# Nanobody variants against a Myxococcota four helix bundle protein

Our target was a four helix bundle protein from Myxococcota, possibly a single domain of it: MLRIYTDAVELVRAAAQLGEAVRTRSAELARQLERAAISVPLNVAEGAGVRGGHRRARNLTALGSAREVSACLDVIEALGAARVDGAMRARLDRIIGTLVRCTR

The starting nanobody, numbered sequentially along its chain, was: EVQLVESGGRLVRTGGSLRLSCAASGRTENIGMVGWFRQAPGKEREVVAAIFILGGYIWHADFVKGRFTISRDNAKNTVYLQMNSLKPEDTAVYYCAAVDFDEELGTVRMYWGQGTQVTVSS

Co-folded model of the target and the binder:
């Protein structure tokens, strides 16, 4: 739990930096990227502190947001709006893998 | 173990300013994130601004950039939201939240305040 949350916070930092570069080409895409990224650690944290089935629902929301970040990265590269760092992709893959396991 | 109490919400006119306060008490040593959320009637709760203490990162949502500023006073265990150039669409219940990181136990827990109402009239 702590590792995935820490990875998710670093994802937010990377998304903020990438969003600055993307914003000159598409403010909307930058906004969607940043919103999706911030949702990941916040839903993970909320799930850790709630009881019953609400934890799974929070983790599923976090997973959906992480996949939305992945889709934003794909669009950013397709448009040539900015370079997407391989380390950011690797971190995102770890987060998604963990959330898939947590939501089975 | 962490208690959060918001204050400062009230009715203001469009273009006005408010400062919200969130006082934290209890076991606050391991707080790793503090933030402000809001929920308008019929809408989902959304994050407005956050301080990620781990890593020293401050984030503001695009819809409030340039108008709202989150800050904290560690000596008083208090987090603030300065709200300027208020618009009717800022009308919502504003909630303070904090995330407790216990690195030794590897646990994460999120705490919420009761909310404070902000109403912006035309």
């Amino acid at each position: 739990m702590l590792r995935i949350y820490t990875d998710a916070v670093e994802l937010v930092r990377a998304a903020a930096q990438l969003g600055e570069a993307v914003r000159t080409r598409s403010a909307e895409l930058a906004r969607q990227l940043e919103r999706a990224a911030i949702s990941v650690p916040l839903n993970v944290a909320e799930g850790a502190g709630v009881r019953g089935g609400h934890r799974r629902a929070r983790n599923l929301t976090a997973l959906g947001s992480a996949r939305e970040v992945s889709a934003c990265l794909d669009v950013i590269e397709a448009l040539g709006a900015a370079r997407v760092d391989g380390a950011m992709r690797a971190r995102l893959d770890r987060i998604i893998g963990t959330l898939v396991r947590c939501t089975r | 173990e962490v208690q959060l109490v918001e204050s400062g919400g009230r009715l203001v006119r469009t273009g006005g300013s408010l400062r919200l306060s969130c006082a934290a008490s209890g076991r606050t040593e391991n707080i790793g994130m503090v933030g402000w959320f809001r929920q308008a009637p019929g809408k989902e709760r959304e994050v407005v601004a956050a301080i990620f203490i781990l890593g020293g990162y401050i984030w503001h949502a695009d819809f409030v950039k340039g108008r709202f500023t989150i800050s904290r006073d560690n000596a008083k265990n208090t987090v603030y939201l300065q709200m300027n150039s208020l618009k009717p669409e800022d009308t919502a219940v504003y909630y303070c939240a904090a995330v407790d990181f216990d690195e030794e136990l590897g646990t994460v827990r999120m705490y919420w305040g009761q909310g404070t109402q902000v109403t912006v009239s035309s």

All the structures and outcomes here came from computational prediction, and none was measured at the bench.

## M33W

The first mutation, M33W in the binder's CDR1, probably left the nanobody binding less tightly, as predicted. Neither the starting sequence nor this mutant could be placed on the target with confidence, so we had no contacts to explain the loss. Tryptophan is bulkier and more rigid than methionine, and it may have been harder to accommodate. The start remained the parent sequence, the best design so far and the one on which the next mutation was made.

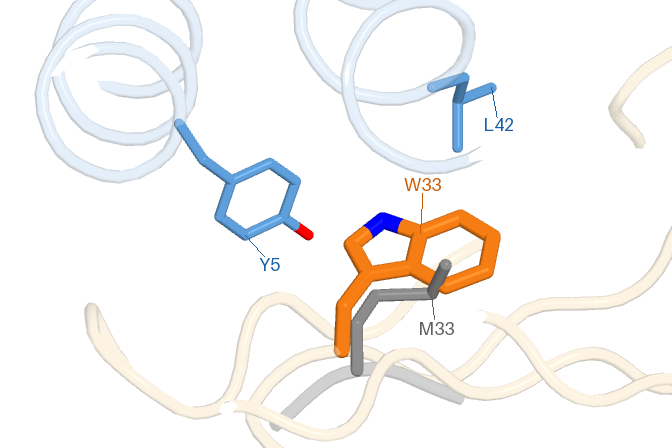
M33W is shown with target Y5 and L42, with the old side chain in gray, the new one in orange and the target's residues in blue. Dashes in these pictures mark polar contacts in a single prediction; a bond that most other predictions lack is treated as absent in the text.

## Y57W

For Y57W, in CDR2, the computed outcome was essentially no change in engagement of the target. One aromatic side chain replaced another, but the binding arrangement was uncertain both before and after, so the tie told us little about what either ring touched. The parent sequence kept Y57.

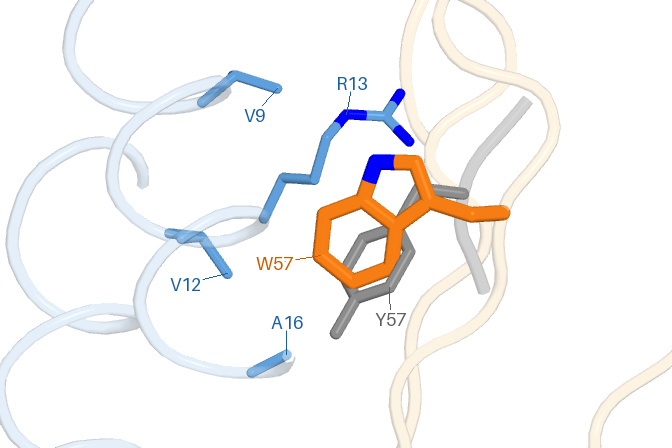
Y57W is shown with target V9, V12, R13 and A16.

## W59V

In the predictions, W59V, also in CDR2, appeared to compromise binding. Valine offers far less surface than tryptophan, and losing that broad ring could have cost some packing. This was only an inference from chemistry, since neither version had a reliable position on the target. W59 stayed.

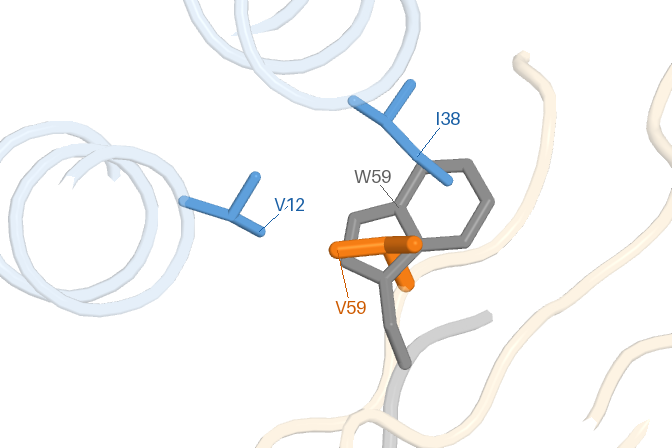
W59V is shown with target V12 and I38.

## F101A

F101A, in CDR3, was predicted to leave the nanobody binding far more tightly. With phenylalanine here, the binder had no dependable placement. With alanine it settled into a defined one, in which A101 rested against target Y5.

Why would removing a large hydrophobic group help? A plausible reading was that the phenyl ring had been in the way, and that a lone methyl group let the loop approach the target helix closely. The F101A mutant became the parent sequence.

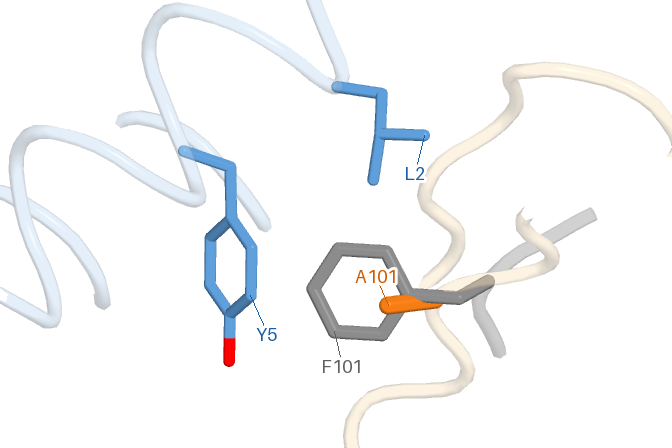
F101A is shown with target L2 and Y5.

## M110V

The modelled result of M110V, further along CDR3, was a large loss of engagement. In the parent sequence, M110 lay against target A45 and E46, whereas the mutant could no longer be confidently positioned at all. Methionine is long and flexible, while valine is short and branches right next to the backbone, so it may have been unable to reach that stretch of helix. We kept M110.

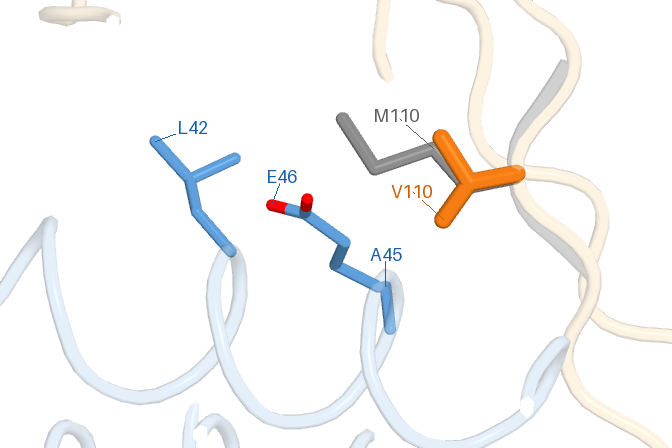
M110V is shown with target L42, A45 and E46, with the mutant laid onto the pose of the parent sequence.

## L54E

By computation, L54E in CDR2 appeared to be neutral for binding. L54 had made a backbone hydrogen bond to target R13, and E54 only grazed that arginine. You might expect a glutamate near an arginine to form a salt bridge, but none was seen, and nearby opposite charges do not guarantee a gain. The parent sequence retained L54.

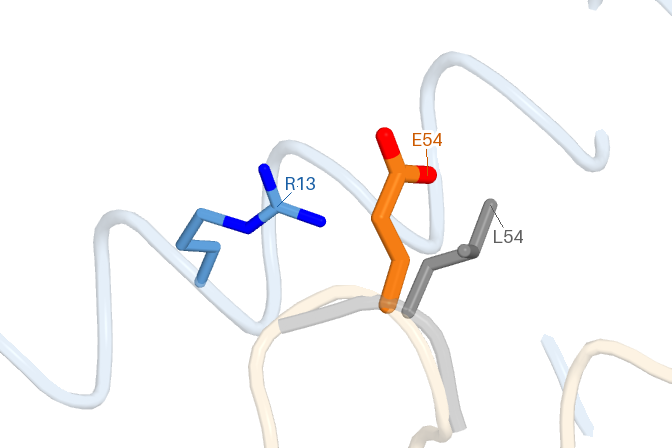
L54E is shown with target R13.

## E103A

E103A, in CDR3, probably left the nanobody binding about as tightly, going by the model. The glutamate had only brushed target L2, and the alanine did the same. Removing a charge and most of a side chain made little difference, which suggested that this position lay at the margin of the interface. The mutation was not carried forward.

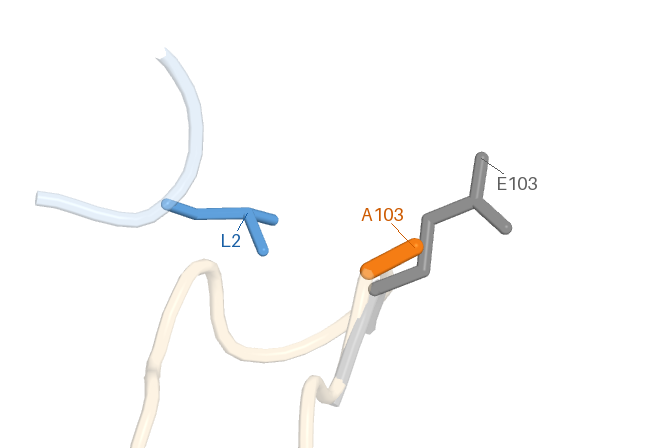
E103A is shown with target L2.

## Y57K

Back in CDR2, the predicted outcome of Y57K was a large loss of binding. Y57 had been packed against target V12 and A16, and with lysine in its place the complex no longer had a trustworthy arrangement. Those target residues form a nonpolar patch, well suited to the face of an aromatic ring. Lysine presumably failed to cover it and also brought a charge that would be costly to bury. That fitted the earlier tie with tryptophan, although that comparison had involved only uncertain structures. Y57 stayed.

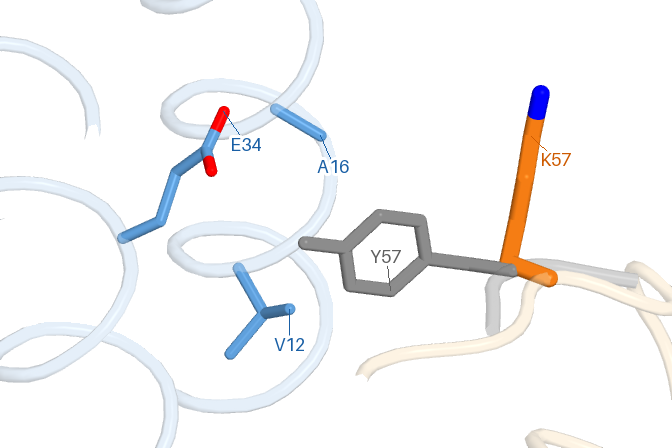
Y57K is shown with target V12, A16 and E34, with the mutant laid onto the pose of the parent sequence.

## M33V

According to the calculations, M33V in CDR1 appeared to boost binding. M33 had packed against target L42, while V33 made only glancing contact with target Y5 and L42. Elsewhere, binder F37 lost its packing against target L42, and binder D62 lost its contact with target R31.

So the design improved while shedding contacts, and the contacts alone did not explain it. Since tryptophan had done worse than methionine and valine did better, one possibility was that a compact side chain let the surrounding surfaces fit more comfortably. The parent sequence now carried M33V/F101A.

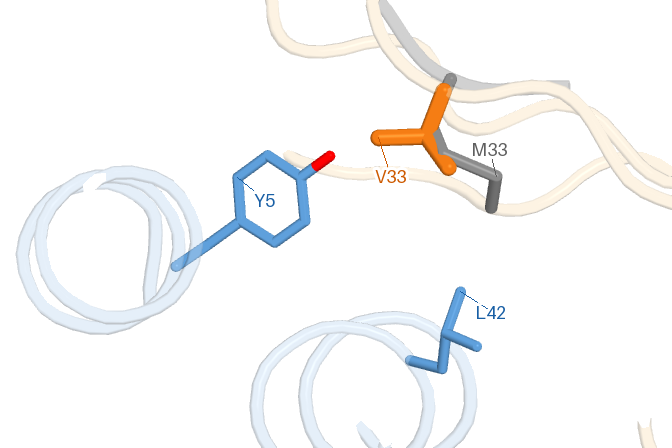
M33V is shown with target Y5 and L42.

## L54E on the M33V/F101A background

Tried on this parent sequence, L54E was again expected to leave binding about as tight as before. This time L54 had no consistent contact with the target, and E54 once more just skimmed target R13. Two ties on different backgrounds suggested that the choice between leucine and glutamate mattered little here. L54 was kept.

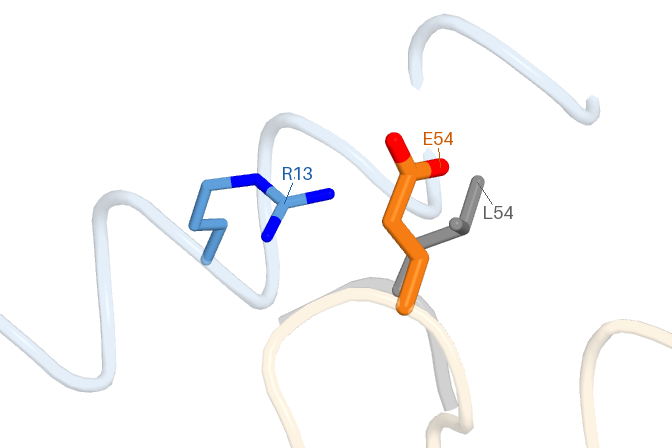
L54E is shown with target R13.

## T107E

The computed effect of T107E, in CDR3, was no real change in engagement. Threonine and glutamate each made only marginal contact with target L2. The added charge may simply have stayed in water, where it would neither find a partner nor pay for burial. The parent sequence was unchanged.

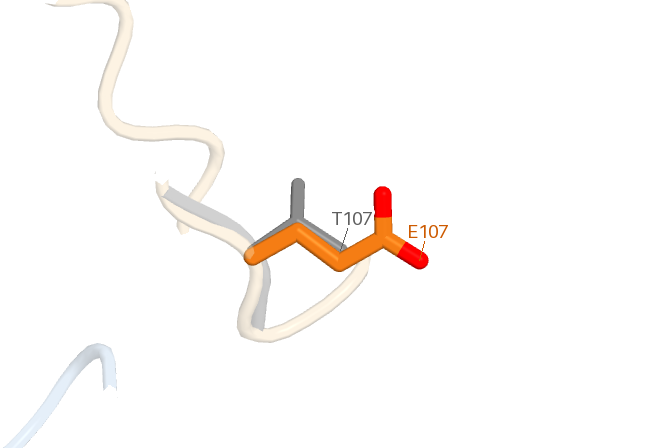
T107E is shown alone, with no target residue close enough to be drawn.

## G106D

In the model, G106D at the neighboring CDR3 position appeared to be neutral for binding. Glycine had scarcely reached target L2, whereas aspartate packed against it. A charged carboxylate is a poor partner for leucine's hydrocarbon side chain, which may be why the closer contact brought no benefit. We stayed with G106.

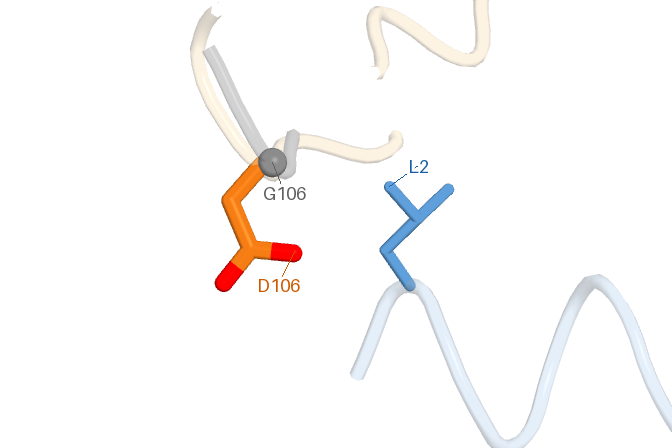
G106D is shown with target L2.

## A101L

A101L, in CDR3, was predicted to leave the nanobody binding far less tightly. Alanine had rested on target Y5 alone, and leucine reached both L2 and Y5. On paper that looked like extra hydrophobic packing, yet leucine and phenylalanine had now both fared far worse than alanine. The likely lesson was that space beside Y5 was limited, and that a larger side chain could touch more of the target while spoiling the fit around it. A101 remained.

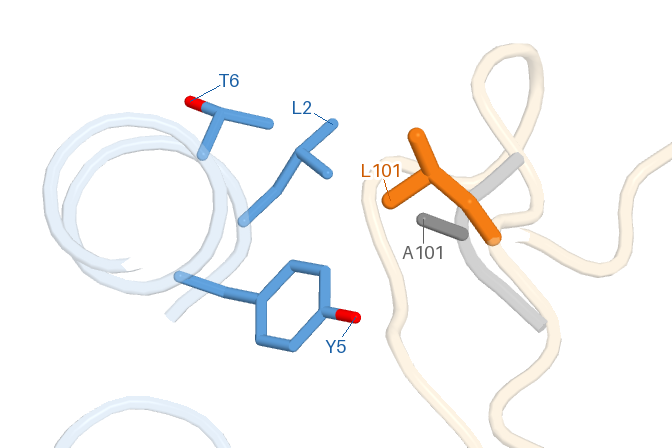
A101L is shown with target L2, Y5 and T6.

## V99A

For V99A, also in CDR3, the modelled outcome was a loss of engagement. V99 had spanned target Y5 and A45, while alanine kept the contact with Y5 and fell short of A45. Valine's two extra carbons seemed to be needed to bridge these residues, so the preference for alanine at position 101 did not extend even two residues along the loop. The parent sequence kept V99.

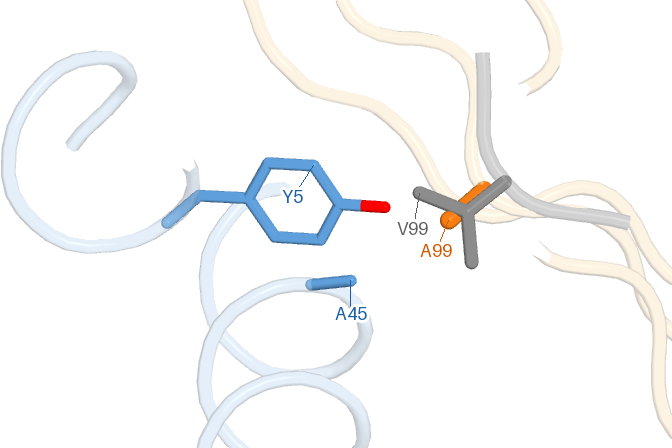
V99A is shown with target Y5 and A45.

## M110L

Judging by the predictions, M110L in CDR3 appeared to compromise binding. Leucine lay against target A45 and E46 just as methionine had, and binder D62 even regained contact with target R31, so the contacts offered no clear reason for the loss. With both valine and leucine falling behind, we could infer that this site favored methionine's flexible, unbranched chain. M110 was retained.

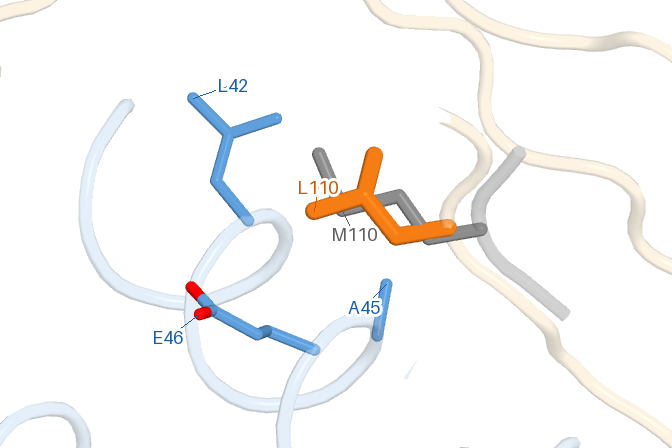
M110L is shown with target L42, A45 and E46.

## G55I

G55I, in CDR2, probably left the nanobody binding more tightly, according to the model. Glycine had made no sustained contact with the target. Isoleucine packed against target V9, V12 and R13, and binder Y57 picked up a contact with target I38. The two valines and the aliphatic part of the arginine offer a natural surface for a hydrophobic side chain, so the gain plausibly came from filling space that glycine had left empty. G55I was carried forward.

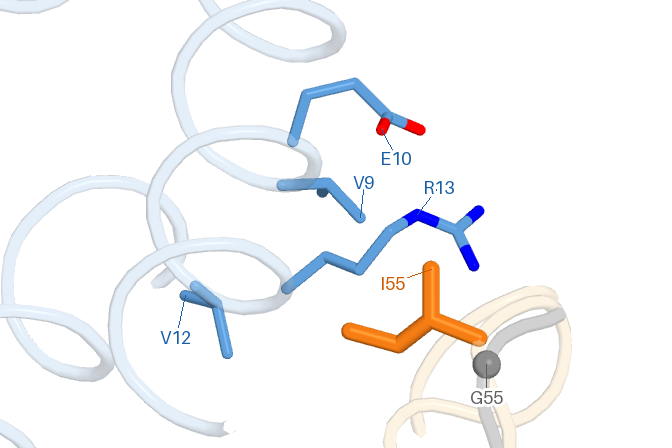
G55I is shown with target V9, E10, V12 and R13.

## M33V/G55I/F101A

The best design overall combined M33V/G55I/F101A. It ranked far above the start in predicted binding, and its interface was modelled with confidence.

Its sequence was: EVQLVESGGRLVRTGGSLRLSCAASGRTENIGVVGWFRQAPGKEREVVAAIFILIGYIWHADFVKGRFTISRDNAKNTVYLQMNSLKPEDTAVYYCAAVDADEELGTVRMYWGQGTQVTVSS

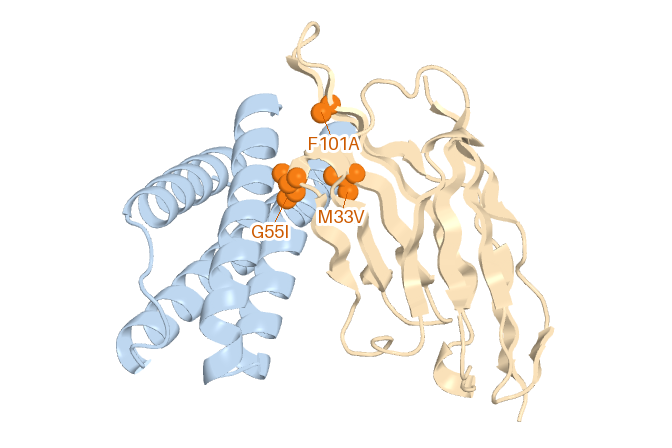
The whole final complex is shown with the target in pale blue, the binder in pale orange and the side chains of M33V/G55I/F101A as orange spheres.

So what did this target want from a binder? The predictions favored largely nonpolar packing along its helices. In CDR2, binder F52 covered target V12, I38 and P41, and binder I55 covered target V9, V12 and R13. Beside them, binder Y57 lay on target V12, A16 and I38, and binder W59 on target E34, R35 and I38. The comparisons supported a substantial hydrophobic side chain at 55 and aromatic rings at 57 and, less securely, 59.

In CDR3, the predictions favored a close match of size and shape: alanine at 101 against target Y5, valine at 99 to span target Y5 and A45, and methionine at 110 to reach target A45 and E46. Binder V108 added packing against target L2, Y5 and A45. In CDR1, compact valine was the preferred residue at 33. From the framework, V47 met target L42, and D62 formed a salt bridge with target R31, though contact between that pair had not tracked with better outcomes. Binder positions 47, 52, 62 and 108 were never varied, so their roles rested on the modelled structure alone.

The changes to avoid, on these predictions, were bulk at 33 or 101, lysine at 57, shorter side chains at 59 or 99, and branched ones at 110. Adding or removing a negative charge at the peripheral positions 54, 103, 106 and 107 made little difference. What the predictions favored was a small side chain where room seemed tight and a hydrophobic one where nonpolar target surface lay uncovered.